The target is the large ribosomal subunit protein uL29 from an unclassified member of the Parcubacteria group, possibly just one domain of it. Ribosomal proteins of this family are part of the large subunit of the ribosome.

Target sequence: MKIRDIKQKTEKELKDAHAQLTIKLRSLRFDLKLAKLQSTHVIRQTKQDIARVLTVLQEKHGSSETKTE

The binder is a 77-residue minibinder.

Starting sequence: QSLSRAERRRHRRALREFVDEEERDFAGQDDEIARLARAIRSGRASPRDRRKLELAREIRRSHEEAFRRVVREALAQ

Structure prediction before any mutation:
């Protein structure tokens, strides 16, 4: 997921994306421990996506959210 | 359907290792939140610092919800 696409999301969309990604990551981590995961690349990619979403979310949340309704 | 002794052992180990890993992540996250909260309590906190703490707590709750969901699903297996 590209940083540019993430920056276009609203705070609500970013929170929803983060929630879905964190569920995905934990499921992947558990699958890895069960030796059910064929590649660990998806875990790394998911962690990177979470970090990018959190960065943008922190920027939007830290800035005033007094945008016009 | 009963799991073999080896399969139950592997499942328990995997779940224990998953929980241990998540608890380490939570501990780091909780330390960061505690540091922010102390800074706000003892110093001049900006509105930005308060919003940062609010978001950090919300993110922490989201992580716990995701963790509990995965544990619940694992125990149903």

All structures and rankings here are the output of a prediction model, and no experiment has checked them.

In the starting model, two binder helices lie against the target. Helix 1 sets His11, Leu15 and Phe18 on the target's Phe30, while Glu17, Glu21, Glu22 and Asp25 face a basic stretch containing Arg26, Arg29 and Lys33. Helix 2 runs from Arg51, near the target's His61, through Leu55 and Ile59, near Leu54 and Leu57, to His63, Ala66, Val70 and Ala74, which cover Thr22, Ile23, Arg26 and Phe30. Glu58 pairs with the target's Lys15. Each variant below is compared with the current lead, which at first is this design.

**Variant 1: Arg50Ala**

This substitution was near the start of helix 2, where binder Arg50 had no lasting contact with the target. The variant ranked about the same, so the lead stayed as it was. Ala50 made no steady contact either. Removing a long, charged side chain probably cost little because the target wasn't using it.

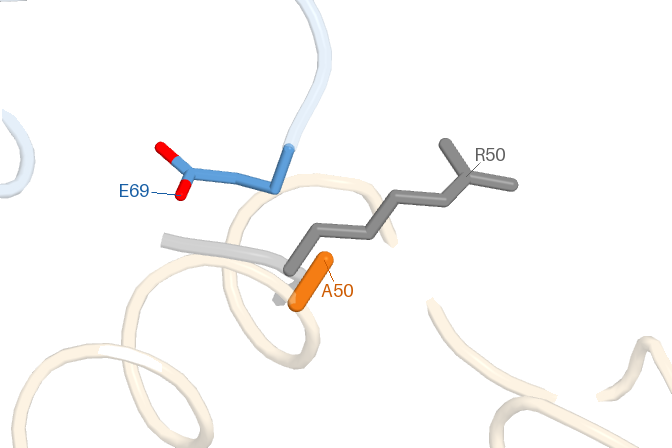
Close-up of Arg50Ala, with the old side chain in gray, the new one in orange and the target's Glu69 in blue. Dashes in these pictures mark polar contacts in a single prediction; a bond that most other predictions lack is treated as absent in the text.

**Variant 2: Ser62His**

Binder Ser62, in the middle of helix 2, only grazed the target's His18, Ala19 and Thr22. With histidine there, the design ranked better and became the current lead, so His62 was carried forward. The new side chain rested against Lys15, His18 and Ala19 and hydrogen-bonded to His18. Neighboring His63 switched its hydrogen bond from His18 to Arg26. The likely gain is size plus polarity: histidine can fill space that serine left open and still form a hydrogen bond.

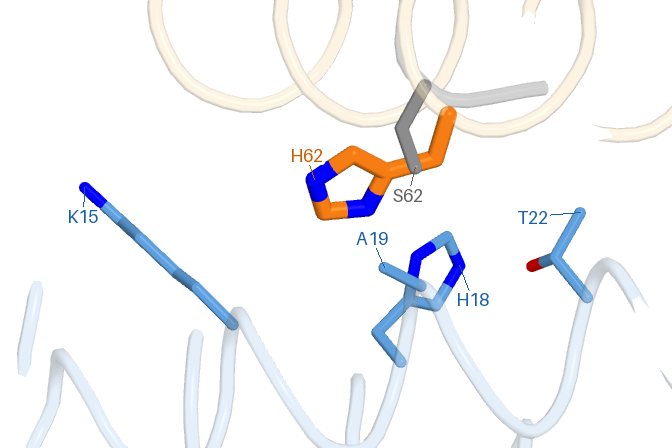
Close-up of Ser62His beside the target's Lys15, His18, Ala19 and Thr22.

**Variant 3: Glu54Arg and Val70Leu**

Both substitutions were in helix 2. Glu54 had only a light touch on the target's His61, while Val70 sat against Arg26, Ser27 and Phe30. The pair ranked far worse, and the lead was unchanged. The model couldn't place this variant with confidence, so there are no new contacts to read. Reversing a charge and enlarging a buried side chain are both plausible causes, and this test can't separate them.

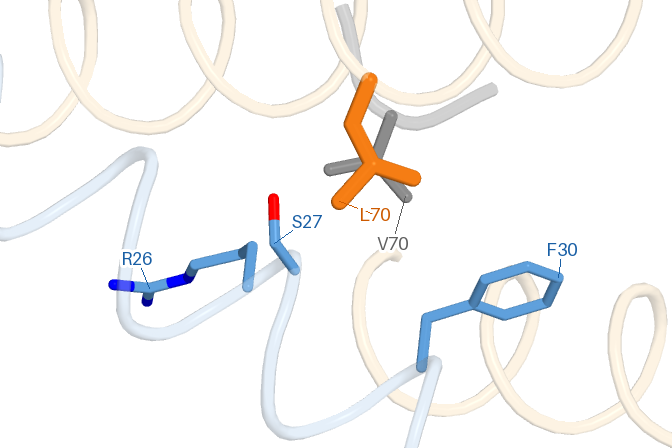
Close-up of Val70Leu, laid onto the earlier design's pose, with the target's Arg26, Ser27 and Phe30.

**Variant 4: Arg10Ile and Glu21Trp**

These two were in helix 1. Arg10 just reached the target's Leu34, and Glu21 formed a salt bridge with Lys33. The variant ranked worse, and the lead held. Ile10 touched Leu34 as lightly as arginine had. Trp21 lay against Arg29, Leu32 and Lys33, gaining surface but giving up the salt bridge. Losing a negative charge beside basic residues may explain the drop, though the Arg10 change was made at the same time.

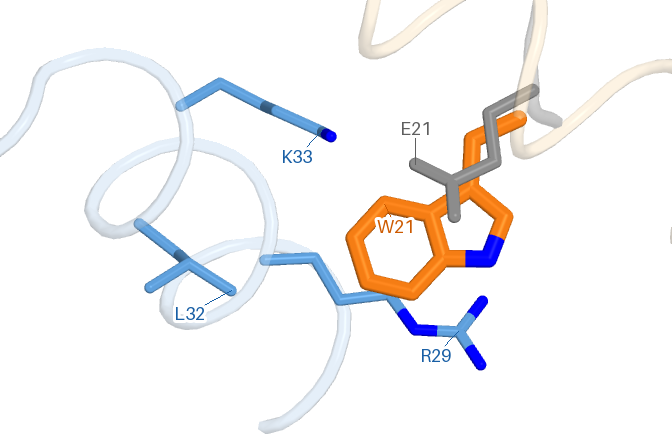
Close-up of Glu21Trp with the target's Arg29, Leu32 and Lys33.

**Variant 5: Glu58Lys**

Glu58, in helix 2, lay against the target's Lys15 and formed a salt bridge with it. Reversing its charge made the design rank far worse, and the lead didn't change. Lys58 stayed next to Lys15, which put two positive charges side by side. Their repulsion is the likely reason, and as a single substitution this is a clean test.

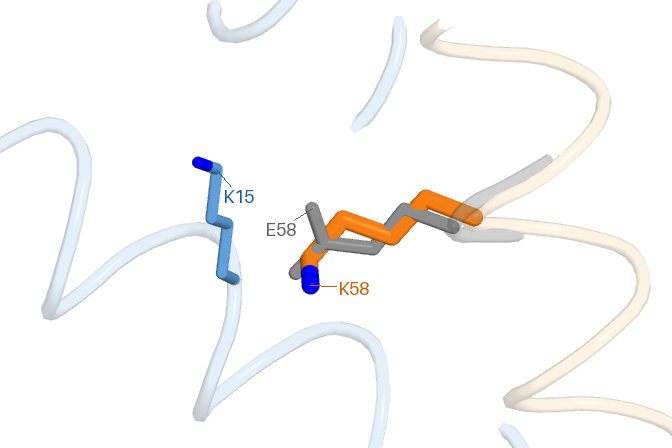
Close-up of Glu58Lys with the target's Lys15.

**Variant 6: Lys52Glu and Ala74Lys**

Lys52, early in helix 2, had no steady target contact. Ala74, near the helix's far end, sat on the target's Phe30. Together the substitutions ranked far worse, leaving the lead in place. Glu52 still touched nothing lasting, while Lys74 kept to Phe30 and added a salt bridge with Asp31. Even so, His62 lost its contacts with His18. The local contacts at position 74 look favorable, so they don't explain the result.

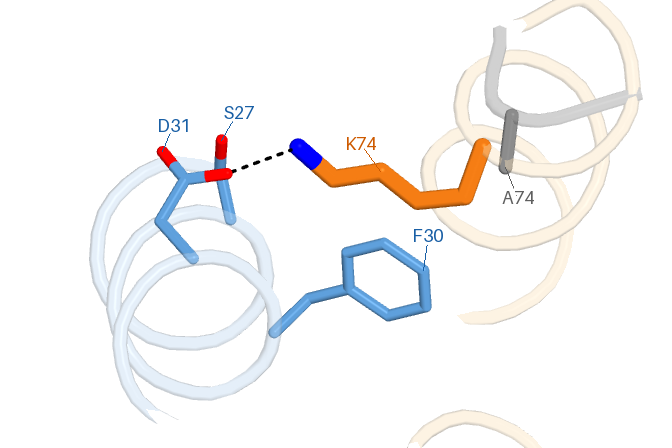
Close-up of Ala74Lys with the target's Ser27, Phe30 and Asp31.

**Variant 7: Glu58His and Ala66Met**

Here Glu58, the partner of the target's Lys15, was changed along with Ala66, a small helix 2 residue against Thr22, Ile23 and Arg26. The variant ranked far worse, and the lead remained. No reliable placement came out of the model, so the new contacts are unknown. Methionine may simply be too large for the space alanine occupied, but the share of each substitution is unresolved.

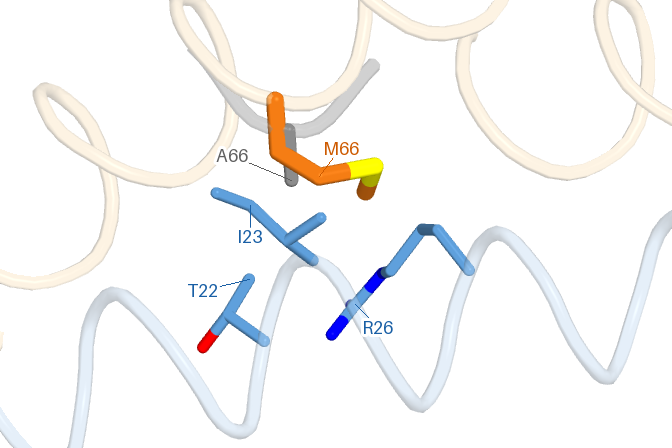
Close-up of Ala66Met, laid onto the earlier design's pose, with the target's Thr22, Ile23 and Arg26.

**Variant 8: Phe18Met and His63Asp**

Phe18, in helix 1, covered the target's Arg26, Phe30 and Lys33. His63, in helix 2, touched Arg26 and hydrogen-bonded to it. Changing both ranked far worse, so neither was kept. Met18 held on to Phe30 alone, Asp63 hydrogen-bonded to Thr22 instead, and His62 lost its contacts with Lys15 and His18. Swapping a broad aromatic ring for a flexible chain probably hurt, but the two effects can't be split.

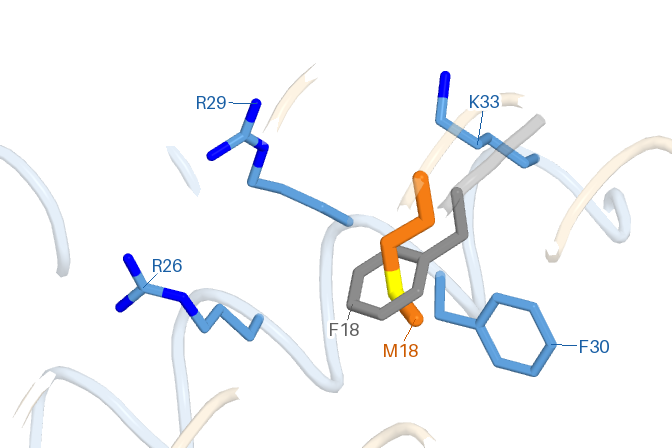
Close-up of Phe18Met with the target's Arg26, Arg29, Phe30 and Lys33.

**Variant 9: Lys52Gln and His62Tyr**

Lys52 still had no steady contact, whereas His62 touched the target's Lys15, His18 and Ala19 and hydrogen-bonded to His18. The variant ranked far worse, and the lead kept His62. Tyr62 reached only Ala19, and Gln52 reached nothing lasting. Tyrosine is larger than histidine and may not fit the same space. Since position 52 faced no target residue, position 62 is the likelier source, though not a proven one.

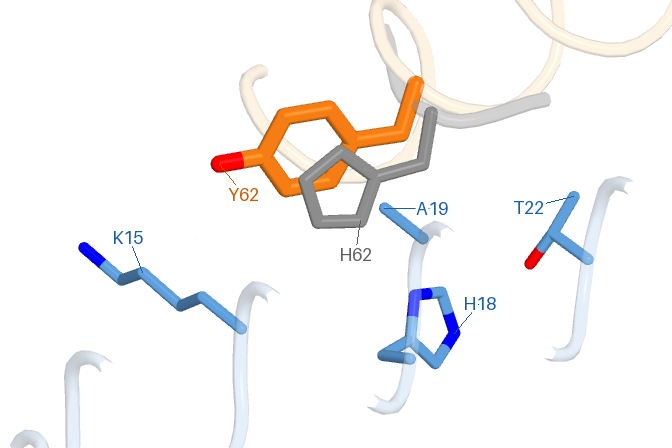
Close-up of His62Tyr with the target's Lys15, His18, Ala19 and Thr22.

**Variant 10: Glu22Leu and His62Arg**

Glu22, in helix 1, formed salt bridges with the target's Arg26 and Arg29. His62 had the same contacts as before. This pair ranked far worse, and the lead stood. The model gave no dependable pose, so no new contacts can be described. On charge alone, both changes look unfavorable: one removed a negative charge facing two arginines, and the other put a positive charge near Lys15.

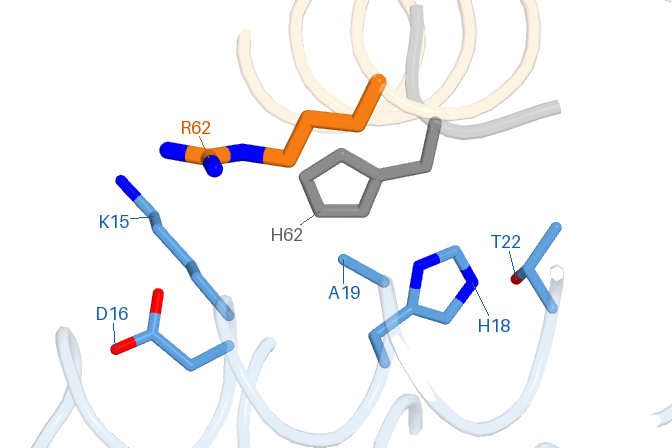
Close-up of His62Arg, laid onto the earlier design's pose, with the target's Lys15, Asp16, His18, Ala19 and Thr22.

**Variant 11: Arg51Asn**

At the start of helix 2, Arg51 rested on the target's His61, and its side chain hydrogen-bonded to the backbone of Gly62. The shorter asparagine ranked about the same, and the lead was retained. Asn51 still touched His61, with its own backbone now hydrogen-bonded to that residue. One polar contact seems to have stood in for another.

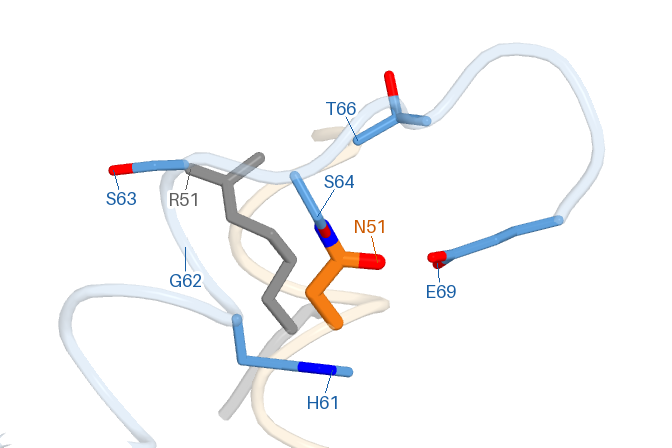
Close-up of Arg51Asn with the target's His61, Gly62, Ser63, Ser64, Thr66 and Glu69.

**Variant 12: Glu17Ser**

Glu17, in helix 1, lay against the target's Lys33 with no salt bridge recorded. The serine variant ranked about the same, so glutamate stayed in the lead. Ser17 kept touching Lys33 and hydrogen-bonded to it. The small polar side chain apparently made up for the lost charge.

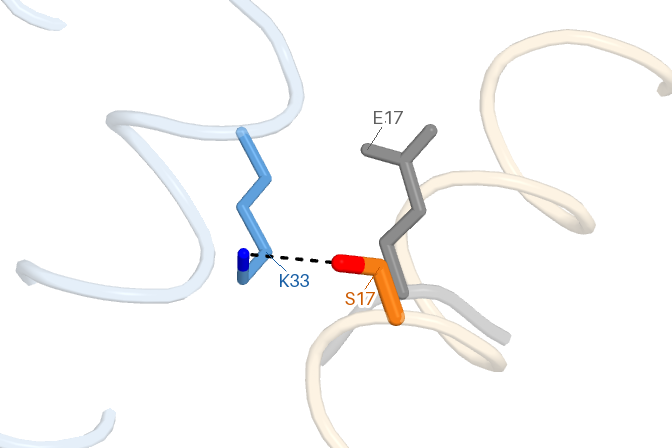
Close-up of Glu17Ser with the target's Lys33.

**Variant 13: Leu55Ile and His62Ser**

Leu55, in helix 2, sat on the target's Leu57 and Gln58. The second substitution returned position 62 to its original serine. Together they ranked far worse, with no change to the lead. Ile55 kept both contacts and added His61, while Ser62 merely brushed His18, Ala19 and Thr22. The contacts point to the loss of histidine's larger surface and hydrogen bond rather than to Ile55, but the pair was tested together.

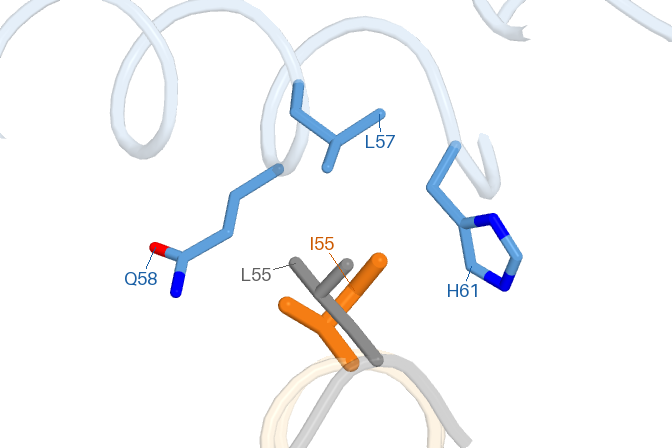
Close-up of Leu55Ile with the target's Leu57, Gln58 and His61.

**Variant 14: Ile59Val**

Ile59, in the middle of helix 2, touched the target's His18 and Leu54. Trimming it to valine ranked better, and Val59 entered the current lead. Val59 kept both contacts, and Phe18 shifted from Lys33 toward Arg29. A slightly smaller greasy side chain may fit this spot more comfortably, though the contacts hardly changed.

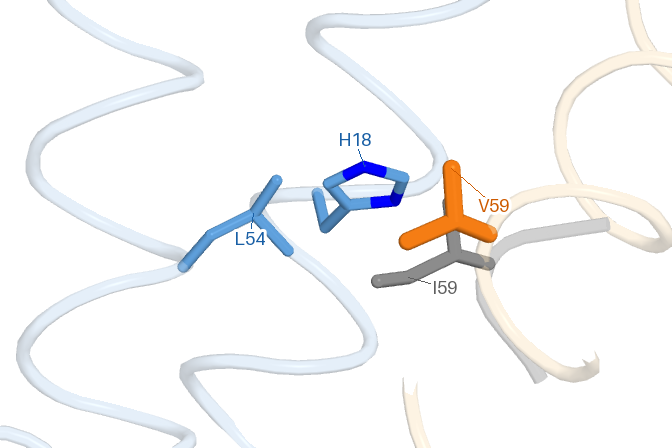
Close-up of Ile59Val with the target's His18 and Leu54.

**Variant 15: Glu21Asp and Leu55Ile**

Glu21, in helix 1, formed salt bridges with the target's Arg29 and Lys33, and Leu55 lay on Leu54, Leu57 and Gln58. The pair ranked better, and both substitutions joined the lead. Asp21 kept the Lys33 salt bridge, and Ile55 kept Leu57 and Gln58. Nearby, Arg51 gained a salt bridge with the target's Glu11 and a side-chain hydrogen bond to the backbone of Leu57. Those opposite charges may have helped, but credit can't be divided between the two substitutions.

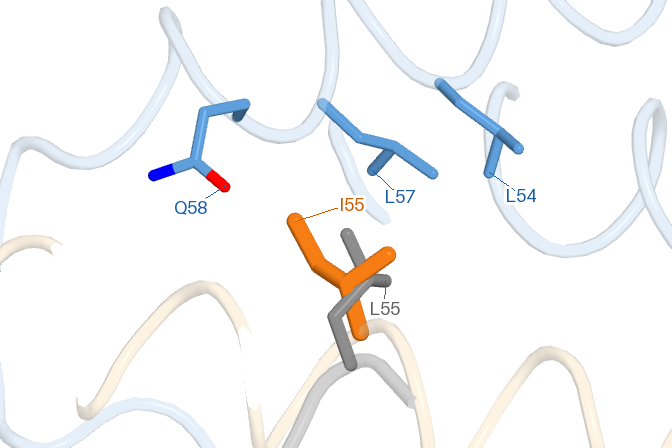
Close-up of Leu55Ile with the target's Leu54, Leu57 and Gln58.

**Variant 16: Glu17Met and Phe18Leu**

These helix 1 neighbors touched Lys33 (Glu17) and Arg26, Arg29 and Phe30 (Phe18) on the target. The variant ranked far worse, and the lead was untouched. Met17 still met Lys33, and Leu18 met Phe30 and Lys33 but neither arginine. Arg51 also lost its salt bridge with Glu11. Losing the aromatic ring is a reasonable suspect, with Met17 as a possible contributor.

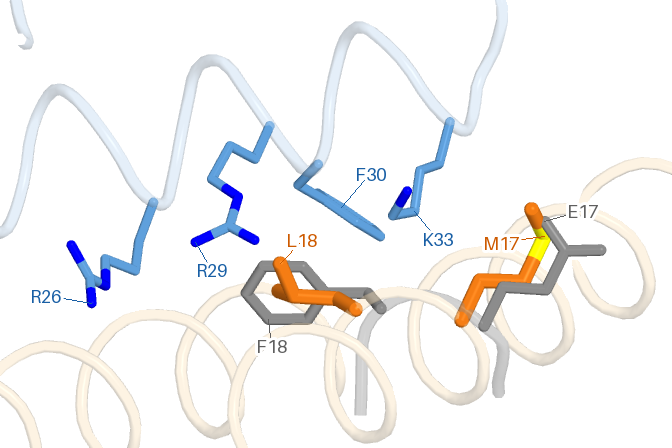
Close-up of Phe18Leu and Glu17Met with the target's Arg26, Arg29, Phe30 and Lys33.

**Variant 17: Glu58Ile and Val70Ile**

Both positions were in helix 2: Glu58 now touched the target's Lys15 without a salt bridge, and Val70 sat on Arg26, Ser27 and Phe30. The double substitution ranked about the same, and the lead kept Glu58 and Val70. Each isoleucine held its predecessor's contacts. At position 58, an uncharged side chain seems tolerable where a positive one was not, perhaps because it doesn't repel Lys15.

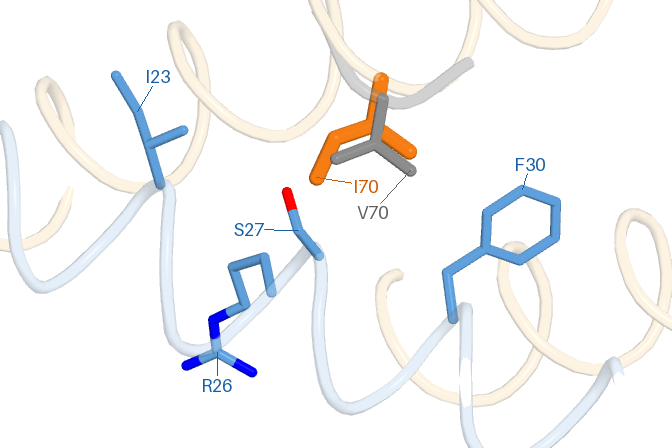
Close-up of Val70Ile with the target's Ile23, Arg26, Ser27 and Phe30.

**Variant 18: Val59His**

Val59 rested on the target's His18 and Leu54. Histidine in its place ranked far worse, so valine stayed. His59 hydrogen-bonded to His18 but no longer touched Leu54, and the salt bridges from Arg51 to Glu11 and from Glu54 to Lys15 disappeared. A polar ring is probably a poor substitute for a greasy side chain beside a leucine.

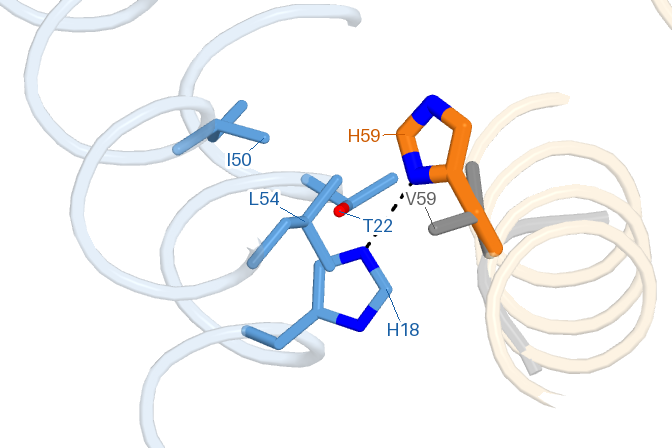
Close-up of Val59His with the target's His18, Thr22, Ile50 and Leu54.

**The overall best**

The best design was the lead from variant 15, carrying Ser62His, Ile59Val, Glu21Asp and Leu55Ile. It ranked far better than the starting design, and its interface was predicted with confidence.

Final sequence: QSLSRAERRRHRRALREFVDDEERDFAGQDDEIARLARAIRSGRASPRDRRKLEIAREVRRHHEEAFRRVVREALAQ

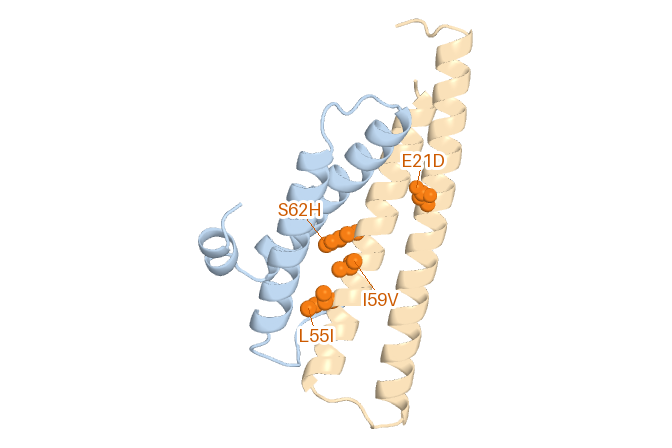
The whole final complex, with the target in pale blue, the binder in pale orange, and the side chains that differ from the start as orange spheres.

**What this target wants from a binder**

The predictions favor a two-helix binder that matches a surface both basic and greasy. On helix 1, the clearest need is an aromatic side chain at position 18, over the target's Phe30 and its basic neighbors. Methionine and leucine there both ranked far worse, though each came with a second change. Acidic side chains at 21, 22 and 25 suit Arg26, Arg29 and Lys33. Aspartate at 21 was part of a gain and tryptophan part of a loss, while position 17 accepted serine.

On helix 2, histidine at 62 is the best-supported choice. It ranked better than serine on its own, and the variants with tyrosine, arginine or a return to serine all ranked far worse, if always with a partner substitution. Position 59 wants a compact greasy side chain: valine beat isoleucine, and histidine failed. Position 55 takes isoleucine or leucine against Leu57 and Gln58. Position 70 accepted isoleucine alongside Glu58Ile, while leucine was tried only in a failing pair.

Avoid a positive charge at 58, next to Lys15. Be wary of enlarging Ala66 or Ala74, although neither was tested alone. Positions 50 and 51 look forgiving, since alanine and asparagine there changed the ranking little.